Antibody Fv variants against a Vibrio YqcC-like protein

The target is a YqcC-like domain-containing protein from Vibrio: MANNQQMKVFLEQLTGQMRVLQLWQSTRPDKHLLESNQPFAVDTLQPHEWLQWIFIPKMADLIEREMPLPTGFCLTPYFEESWKSNHEYHELIDLIRAIDEECA

The starting Fv, numbered sequentially along each chain, is: VH: EVQLVQSGAEVKKPGESLKISCKGSGYDFTRRYIGWVRQMPGKGLEWMGIIFPGGPFILYSPSFQGQVTISADKSITTAYLQWSSLKASDTAMYYCARTLGYSGAQGLGLWGQGTLVTVSS VL: DIVMTQTPLSSPVTLGQPASISCRSSQSLVTVIGKNYLSWLQQRPGQPPRLLIYEASKRASGVPDRFSGSGAGTDFTLKISRVEAEDVGVYYCMQGRHDPHTFGGGTKVEIK

Predicted complex (target, then binder):
């Protein structure tokens, strides 16, 4: 069973690193941009926006409700491709790998 | 049963093209990375590159960039390694391997049986 | 490219005795969260490689507990507590922390 306490720590670290890298937004995108039916909302959101406004809130809600965490996300390949030219985001990718490994 | 099954041995001449295959079964092919590894006769293992069949991600070792093409066809759960023009120095055993877990960093957990490629005049 | 250096190149071992293989990387393999992406593979004669250890110290499924991995950062060790005849082969370390991934040169374990 994935460890909810460990996931909470990873989500806090992810949020912190996104702030350091100036990827954390103060204003929520328009509601319709958050309602995409595409994987990772690739049609409406940037990768960091999907993390902040879709992924992190959904996982935090599951943790708060003491619900089982989903398994088999496969987040890593999307972010590796999206950020292949952004070496400065390597630590974010480390955290994303850890999340995939925790929820394997 | 979870397995990777590679295409059979090949005997080729320099300058010929070749495409060898690695068919995955028993798991969701689109959710795991597939890597290619070369082993020249009597030598160690060399990492050639990796592909994530569920998306566009491909990464080559610099030593193999431009020398081979890695691809996948998820509709038939098969990964490929391809040369446009073989050299005698391409003579080796070629393995495909699937990563352990979903992140790609934990190591190569499942291996194909290997495809021996012999390139000689 | 990250250089992975294995020692010894060959390890003749009396059956039932321990074996120890060292792997050193040219750069640290630890992530910001403390994971070490170092794995160990076994290749028996005439066979494809097999994963033994991942994340420096975790045994892969089906691997006997006589195999153990340790280390962090740049220095890693694979130990076989009691070598059996089936353990003959070449052992490789592999790092997954830095692109491209790279292998060590291999250590041949054989019964003397």
């Amino acid at each position: 069973m994935a460890n909810n306490q460990q996931m909470k720590v990873f989500l806090e670290q992810l949020t912190g690193q996104m702030r350091v890298l100036q990827l954390w937004q103060s204003t929520r995108p328009d509601k319709h941009l958050l309602e995409s039916n595409q994987p990772f909302a690739v049609d409406t959101l940037q990768p960091h926006e999907w993390l902040q406004w879709i992924f992190i809130p959904k996982m935090a809600d599951l943790i708060e409700r003491e619900m089982p965490l989903p398994t088999g996300f496969c987040l890593t390949p999307y972010f590796e491709e999206s950020w292949k030219s952004n070496h400065e985001y390597h630590e974010l990718i480390d955290l994303i790998r850890a999340i995939d490994e925790e929820c394997a | 049963e979870v397995q990777l099954v590679q295409s059979g041995a090949e005997v080729k001449k320099p300058g010929e093209s070749l495409k060898i295959s690695c068919k995955g079964s028993g798991y969701d092919f689109t959710r795991r990375y597939i890597g290619w590894v070369r082993q020249m006769p009597g030598k160690g293992l060399e990492w050639m590159g990796i592909i994530f069949p569920g998306g566009p991600f491909i990464l080559y070792s610099p030593s193999f960039q431009g020398q081979v093409t890695i691809s996948a066809d998820k509709s038939i759960t098969t990964a490929y390694l391809q040369w446009s023009s073989l050299k005698a120095s391409d003579t080796a055993m070629y393995y495909c391997a699937r990563t352990l877990g979903y992140s790609g960093a934990q190591g190569l957990g499942l291996w194909g049986q290997g495809t021996l490629v012999t390139v000689s005049s | 490219d990250i250089v992975m250096t294995q020692t010894p190149l060959s390890s003749p071992v009396t059956l039932g005795q321990p074996a120890s293989i060292s792997c050193r990387s040219s750069q640290s393999l630890v992530t910001v969260i403390g994971k070490n992406y170092l794995s160990w593979l076994q290749q028996r004669p005439g066979q494809p490689p097999r994963l033994l250890i991942y994340e420096a110290s975790k045994r892969a499924s089906g691997v006997p507990d006589r195999f153990s991995g340790s280390g962090a950062g740049t220095d890693f060790t694979l130990k076989i507590s009691r070598v059996e005849a089936e353990d003959v082969g070449v052992y490789y370390c592999m790092q997954g922390r830095h692109d491209p991934h790279t292998f060590g040169g291999g250590t041949k374990v054989e019964i003397k």

Every structure and every change in binding described here is a computed prediction, not a measurement.

The first trial makes VH F52I in the starting design, and the prediction is a large loss for binding. F52, in CDR-H2, rests against target C74 and P77. Isoleucine is also hydrophobic, but it lacks the flat aromatic face that often pairs well with a proline ring. That difference may be the cause, although the variant gives no reliable structure in which to check it.

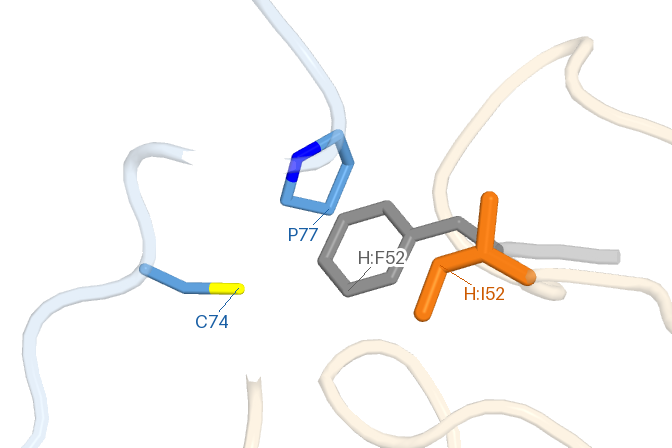
VH F52I beside target C74 and P77, with the old side chain in gray, the new one in orange and target residues in blue. Only one of the repeated predictions is pictured each time, with dashes for its possible hydrogen bonds; the text follows the consensus of the predictions, so the two can differ.

Introducing VH P56H, also in CDR-H2, is expected to leave binding about where it is. Histidine keeps the proline's contact with target E81 and adds a backbone hydrogen bond with it, while another forms between VH I58 and target K84. The new bonds bring no clear benefit, perhaps because they only replace bonds to water. The starting design remains the running best.

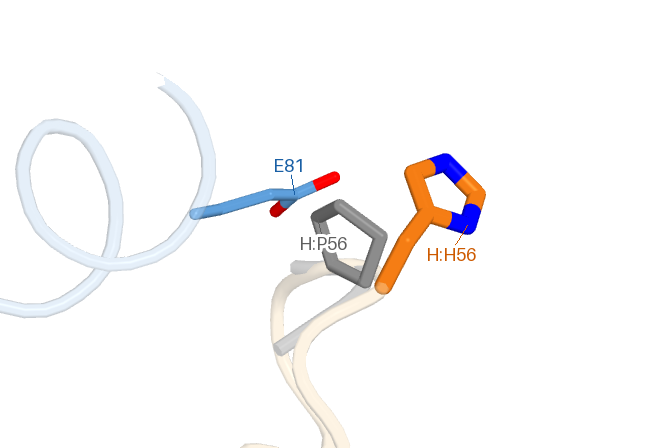
VH P56H beside target E81.

The predicted affinity of the VH P56F variant, set against the running best, comes out behind. Where proline lies against target E81, phenylalanine only grazes it. A large nonpolar ring, lacking the polar atoms of histidine, probably has little to offer this acidic neighbor in exchange for the lost packing.

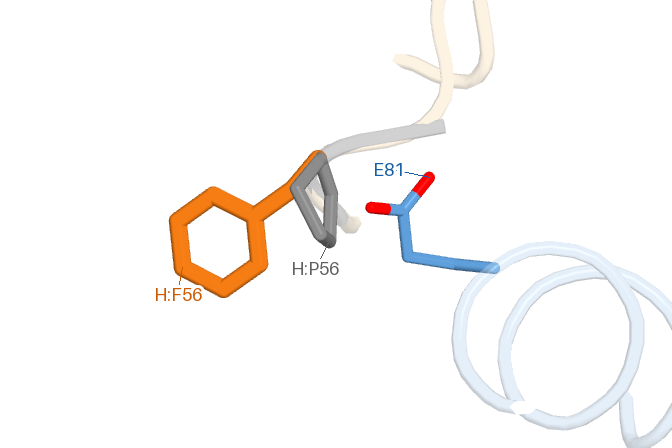
VH P56F with target E81.

The VH A105Q variant is modelled as a far worse binder than the running best. A105, in CDR-H3, makes only glancing contact with target R97 and E101, and with glutamine the complex cannot be placed with confidence. A residue that touches so little may still need to be small, because a longer side chain can crowd the surrounding loop or the target.

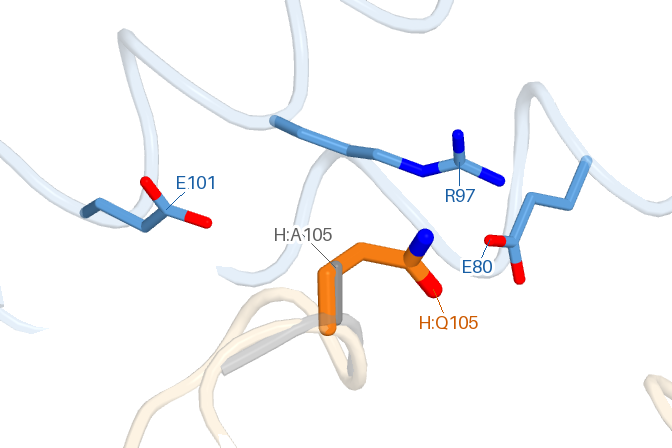
VH A105Q with target E80, R97 and E101.

For VH A105E, computed binding to the target is much lower. Glutamate could in principle pair with target R97, but it would also bring a negative charge toward target E101, and no dependable structure shows what it does. Since neutral glutamine fares badly too, size is a likelier common cause than charge. Alanine stays.

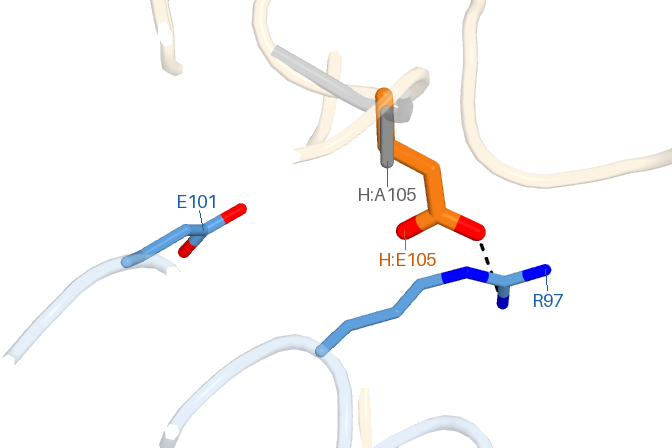
VH A105E near target R97 and E101.

As modelled, VL T31R is a large loss for binding. The CDR-L1 threonine sits against target D94, which might seem a natural partner for arginine. The variant's bound arrangement is too uncertain to interpret, but a long side chain may simply not fit where a short one already reaches the target.

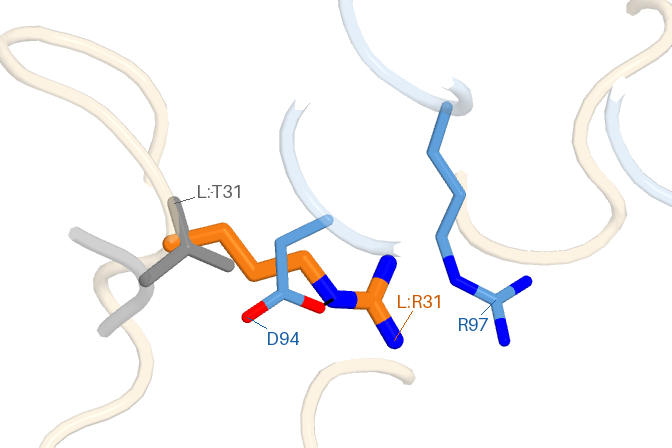
VL T31R near target D94 and R97.

Introducing VL Y37R, in the same loop, is predicted to raise binding to the target. The tyrosine touches target E101 and forms a hydrogen bond with it. Arginine makes a salt bridge instead, joining VL K35 at that carboxylate, and elsewhere VH Y33 gains packing against target E80. The added positive charge plausibly also offsets the repulsion between target E101 and nearby VL E55. This variant becomes the running best.

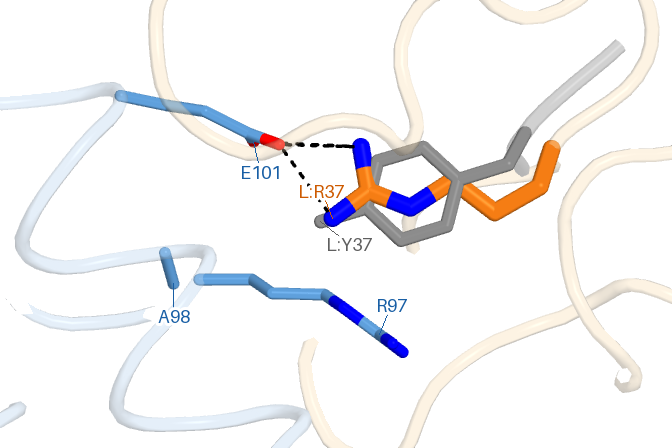
VL Y37R with target R97, A98 and E101.

Set against this new running best, the computed affinity of the VH S103E variant comes out far behind. The CDR-H3 serine fits against target R97 and E101 and hydrogen bonds to the latter. No trustworthy structure emerges for the variant, but the mutation removes a hydroxyl donor and would put a larger, acidic group beside an acidic partner.

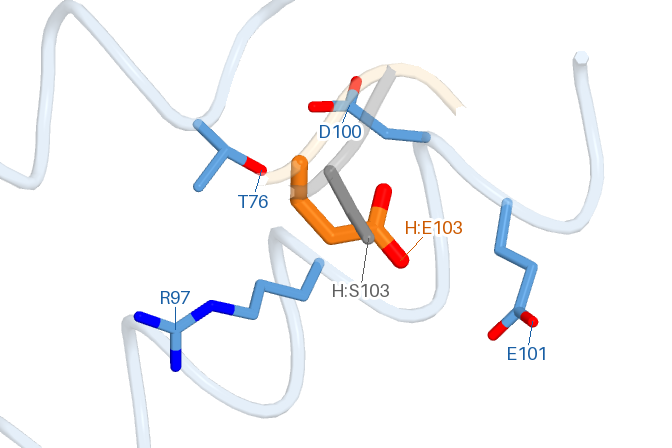
VH S103E among target T76, R97, D100 and E101.

The VH S103L variant is expected to be a far worse binder than the running best. Leucine carries no charge, so repulsion cannot be the whole explanation at this position. Its placement is unresolved, but like glutamate it is bulkier than serine and cannot donate a side-chain hydrogen bond to target E101. Either feature could account for both results.

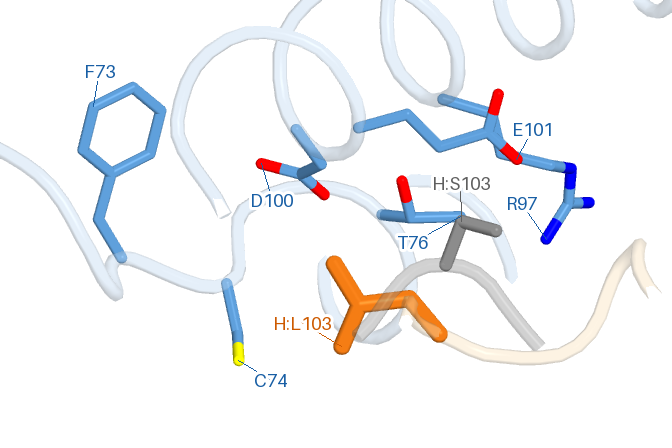
VH S103L with target residues including T76, R97, D100 and E101.

For VH Y33R, predicted binding is much lower. This CDR-H1 tyrosine lies against target P77 and E80 and hydrogen bonds to E80. Arginine forms a salt bridge with E80 but gives up the packing on both residues. The exchange that helps at VL position 37 thus hurts here, probably because the ring's fit against the helix is worth more than a charge pair.

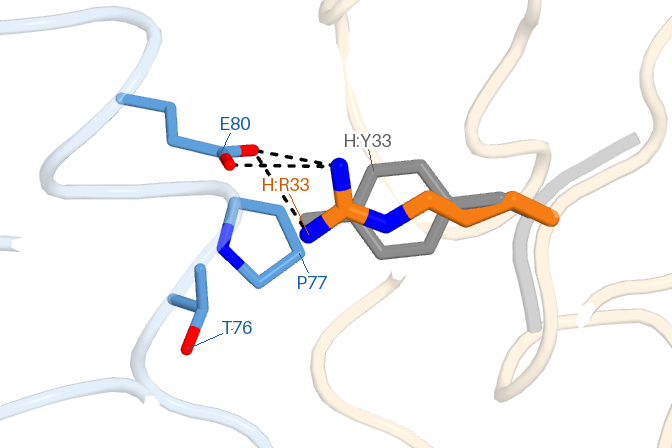
VH Y33R with target T76, P77 and E80.

By prediction, VL I33V is a gain for binding. In CDR-L1, valine touches target F10 and A98 just as isoleucine does, and a backbone hydrogen bond appears between VH I58 and target K84. That bond also accompanies VH P56H without benefit, so the contacts do not clearly explain the gain. The shorter side chain may settle more easily on this hydrophobic patch. The mutation is carried forward with VL Y37R.

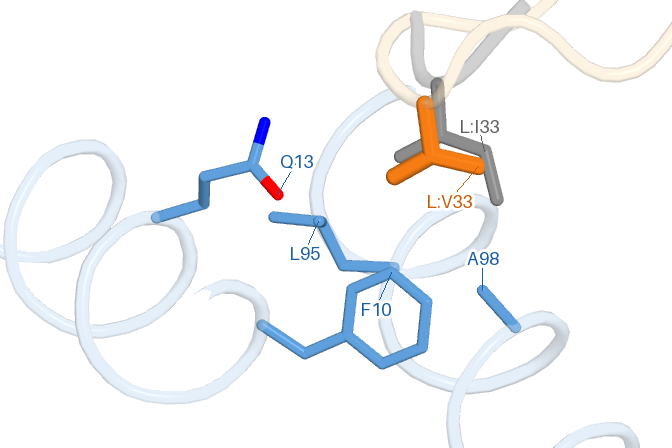
VL I33V with target F10, Q13, L95 and A98.

Introducing VH Y102K in CDR-H3 is expected to strengthen binding. Tyrosine leans on target G72 and A104. Lysine instead runs alongside target C74 and D100 and hydrogen bonds to the backbone of target T71, F73 and C103. Backbone carbonyls are good acceptors for an ammonium group on a flexible stalk, and this seems to outweigh the loss of contact between VH R31 and target C74. The mutation joins the running best.

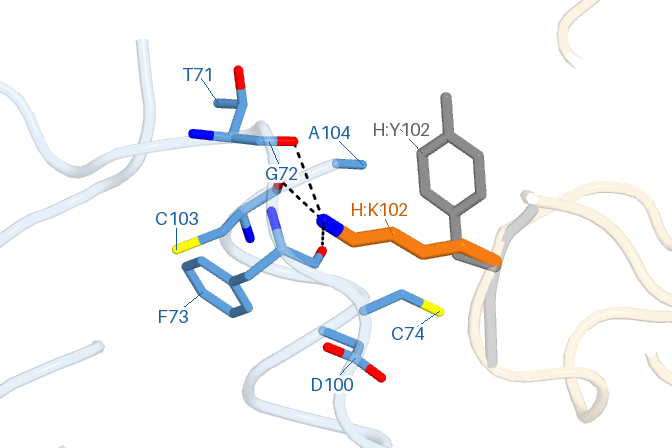
VH Y102K among target T71, G72, F73, C74, D100, C103 and A104.

The modelled affinity of the VL V33F variant falls behind that of the running best. Phenylalanine keeps the contacts with target F10 and A98 and extends to D94 and L95. Its neighbors lose theirs, however: VL T31 leaves target D94, and VL V32 leaves target E91 and L95. The ring appears to prop the loop away from the surface, in keeping with the preference for valine over isoleucine.

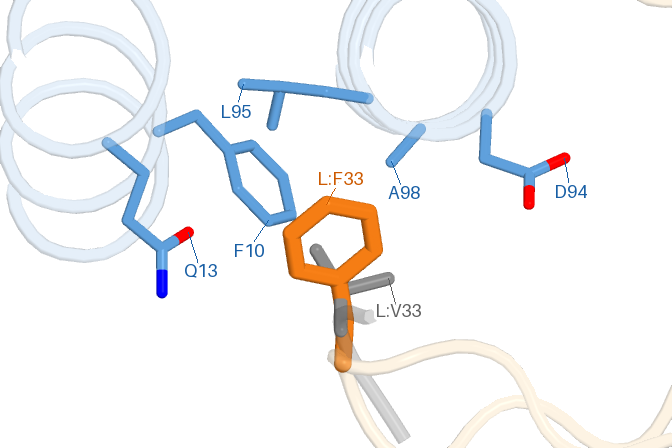
VL V33F with target F10, Q13, D94, L95 and A98.

The VH F57Y variant is predicted to be about as good a binder as the running best. Either ring at this CDR-H2 position lies against target E80 and E81. The added hydroxyl finds no hydrogen bond partner on the target, which suggests that the ring does the work. Phenylalanine is retained.

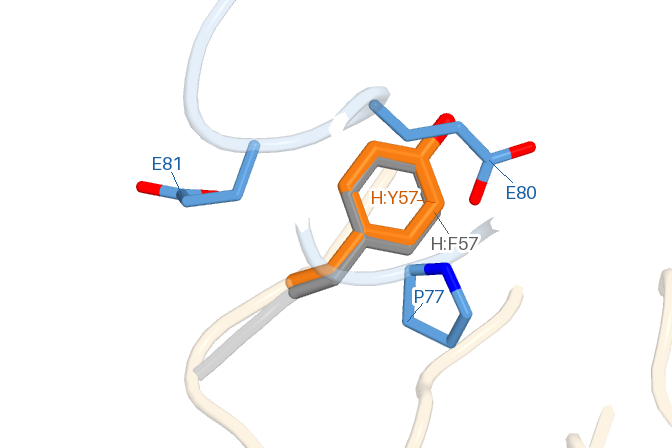
VH F57Y near target P77, E80 and E81.

For VH S103E, now made in the design carrying VL V33 and VH K102, computed binding is again much lower. This time the contacts can be read. Glutamate still touches target R97 and E101 and gains a backbone hydrogen bond with R97, but the serine's bond to E101 gives way to a close approach of like charges. VH K102 also loses its bond to target T71. Some adjustments look favorable, as VH Q106 trades packing for a hydrogen bond with target E101 and VL E55 is no longer close to that residue, but they apparently fail to compensate.

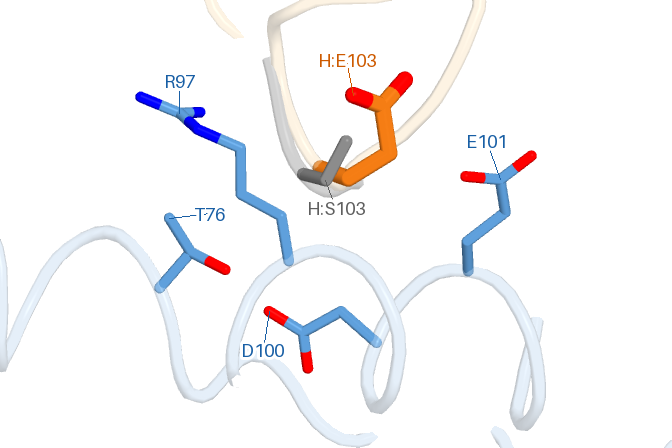
VH S103E with target T76, R97, D100 and E101.

In the prediction, VH F52P is a large loss for binding. Proline keeps the contact with target P77 but does not reach C74. Contacts shift along the loop as well, with VH P53 meeting target P77 and VH F57 exchanging target E80 for K84. Together with the isoleucine result, this suggests that position 52 needs a broad ring spanning both target C74 and P77.

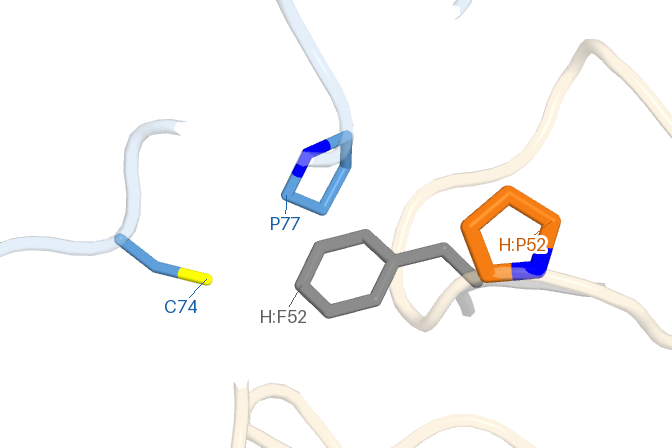
VH F52P beside target C74 and P77.

Introducing VH F57K is predicted to lower binding to the target. Lysine forms a salt bridge with target E80, but the ring's packing against E80 and E81 disappears, as does that of VH Y33 against E80. As with VH Y33R, this acidic stretch seems better served by aromatic cover than by an opposite charge.

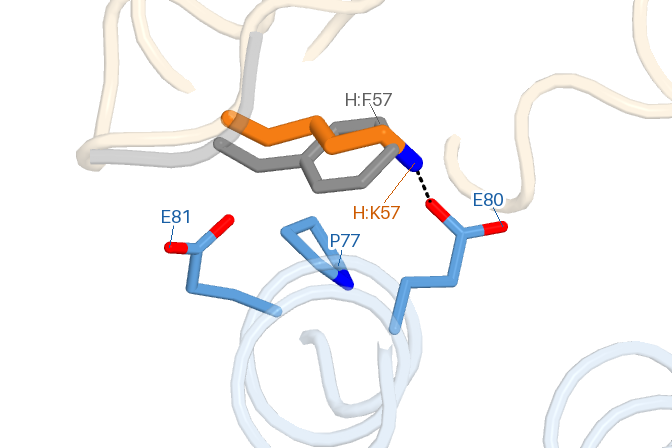
VH F57K near target P77, E80 and E81.

The computed affinity of the VL V32I variant, set against the running best, comes out about even. Isoleucine preserves this CDR-L1 position's contacts with target E91 and L95 and also reaches target Q17. There seems to be room for the extra carbon but little reward for it, and valine stays.

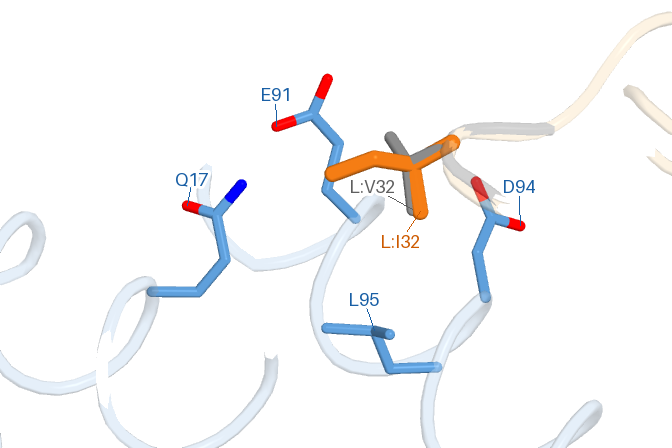
VL V32I with target Q17, E91, D94 and L95.

The best design overall is VL Y37R + VL I33V + VH Y102K, predicted to bind far better than the starting Fv: VH: EVQLVQSGAEVKKPGESLKISCKGSGYDFTRRYIGWVRQMPGKGLEWMGIIFPGGPFILYSPSFQGQVTISADKSITTAYLQWSSLKASDTAMYYCARTLGKSGAQGLGLWGQGTLVTVSS VL: DIVMTQTPLSSPVTLGQPASISCRSSQSLVTVVGKNRLSWLQQRPGQPPRLLIYEASKRASGVPDRFSGSGAGTDFTLKISRVEAEDVGVYYCMQGRHDPHTFGGGTKVEIK

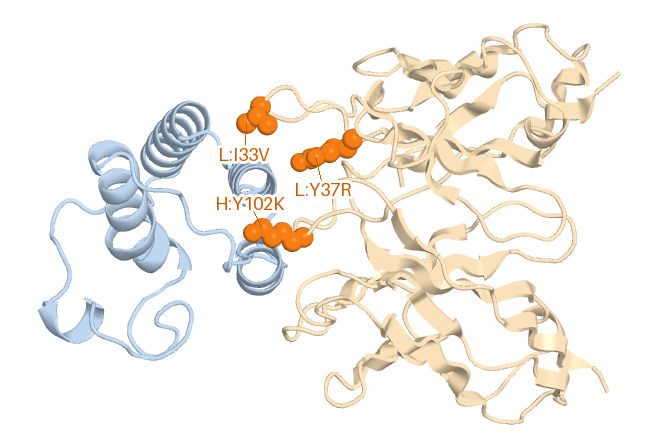
The whole final complex, with the target in pale blue, the binder in pale orange and the side chains of VL Y37R, VL I33V and VH Y102K as orange spheres.

Against this target, the predictions favor positive charge at particular sites. VL K35 and VL R37 pair with target E101, VL R97 pairs with target D94, and VH K102 bonds to the backbone of target T71, F73 and C103. Around target C74, P77, E80 and E81, they favor aromatic rings instead: tyrosine at VH 33, phenylalanine at VH 52 and either one at VH 57. Trading the ring at VH 33 or VH 57 for a salt bridge with target E80 costs predicted affinity.

Elsewhere the predictions favor compact residues: serine at VH 103 and alanine at VH 105 beside target R97 and E101, threonine at VL 31 against target D94, and valine at VL 33 on target F10 and A98. There is some latitude at VL 32, which accepts valine or isoleucine, and at VH 56, which accepts proline or histidine but does worse with phenylalanine. The changes to avoid are added bulk at the compact positions, an acidic side chain beside target E101, and any substitution that gains its own contacts by displacing those of its neighbors in the same loop.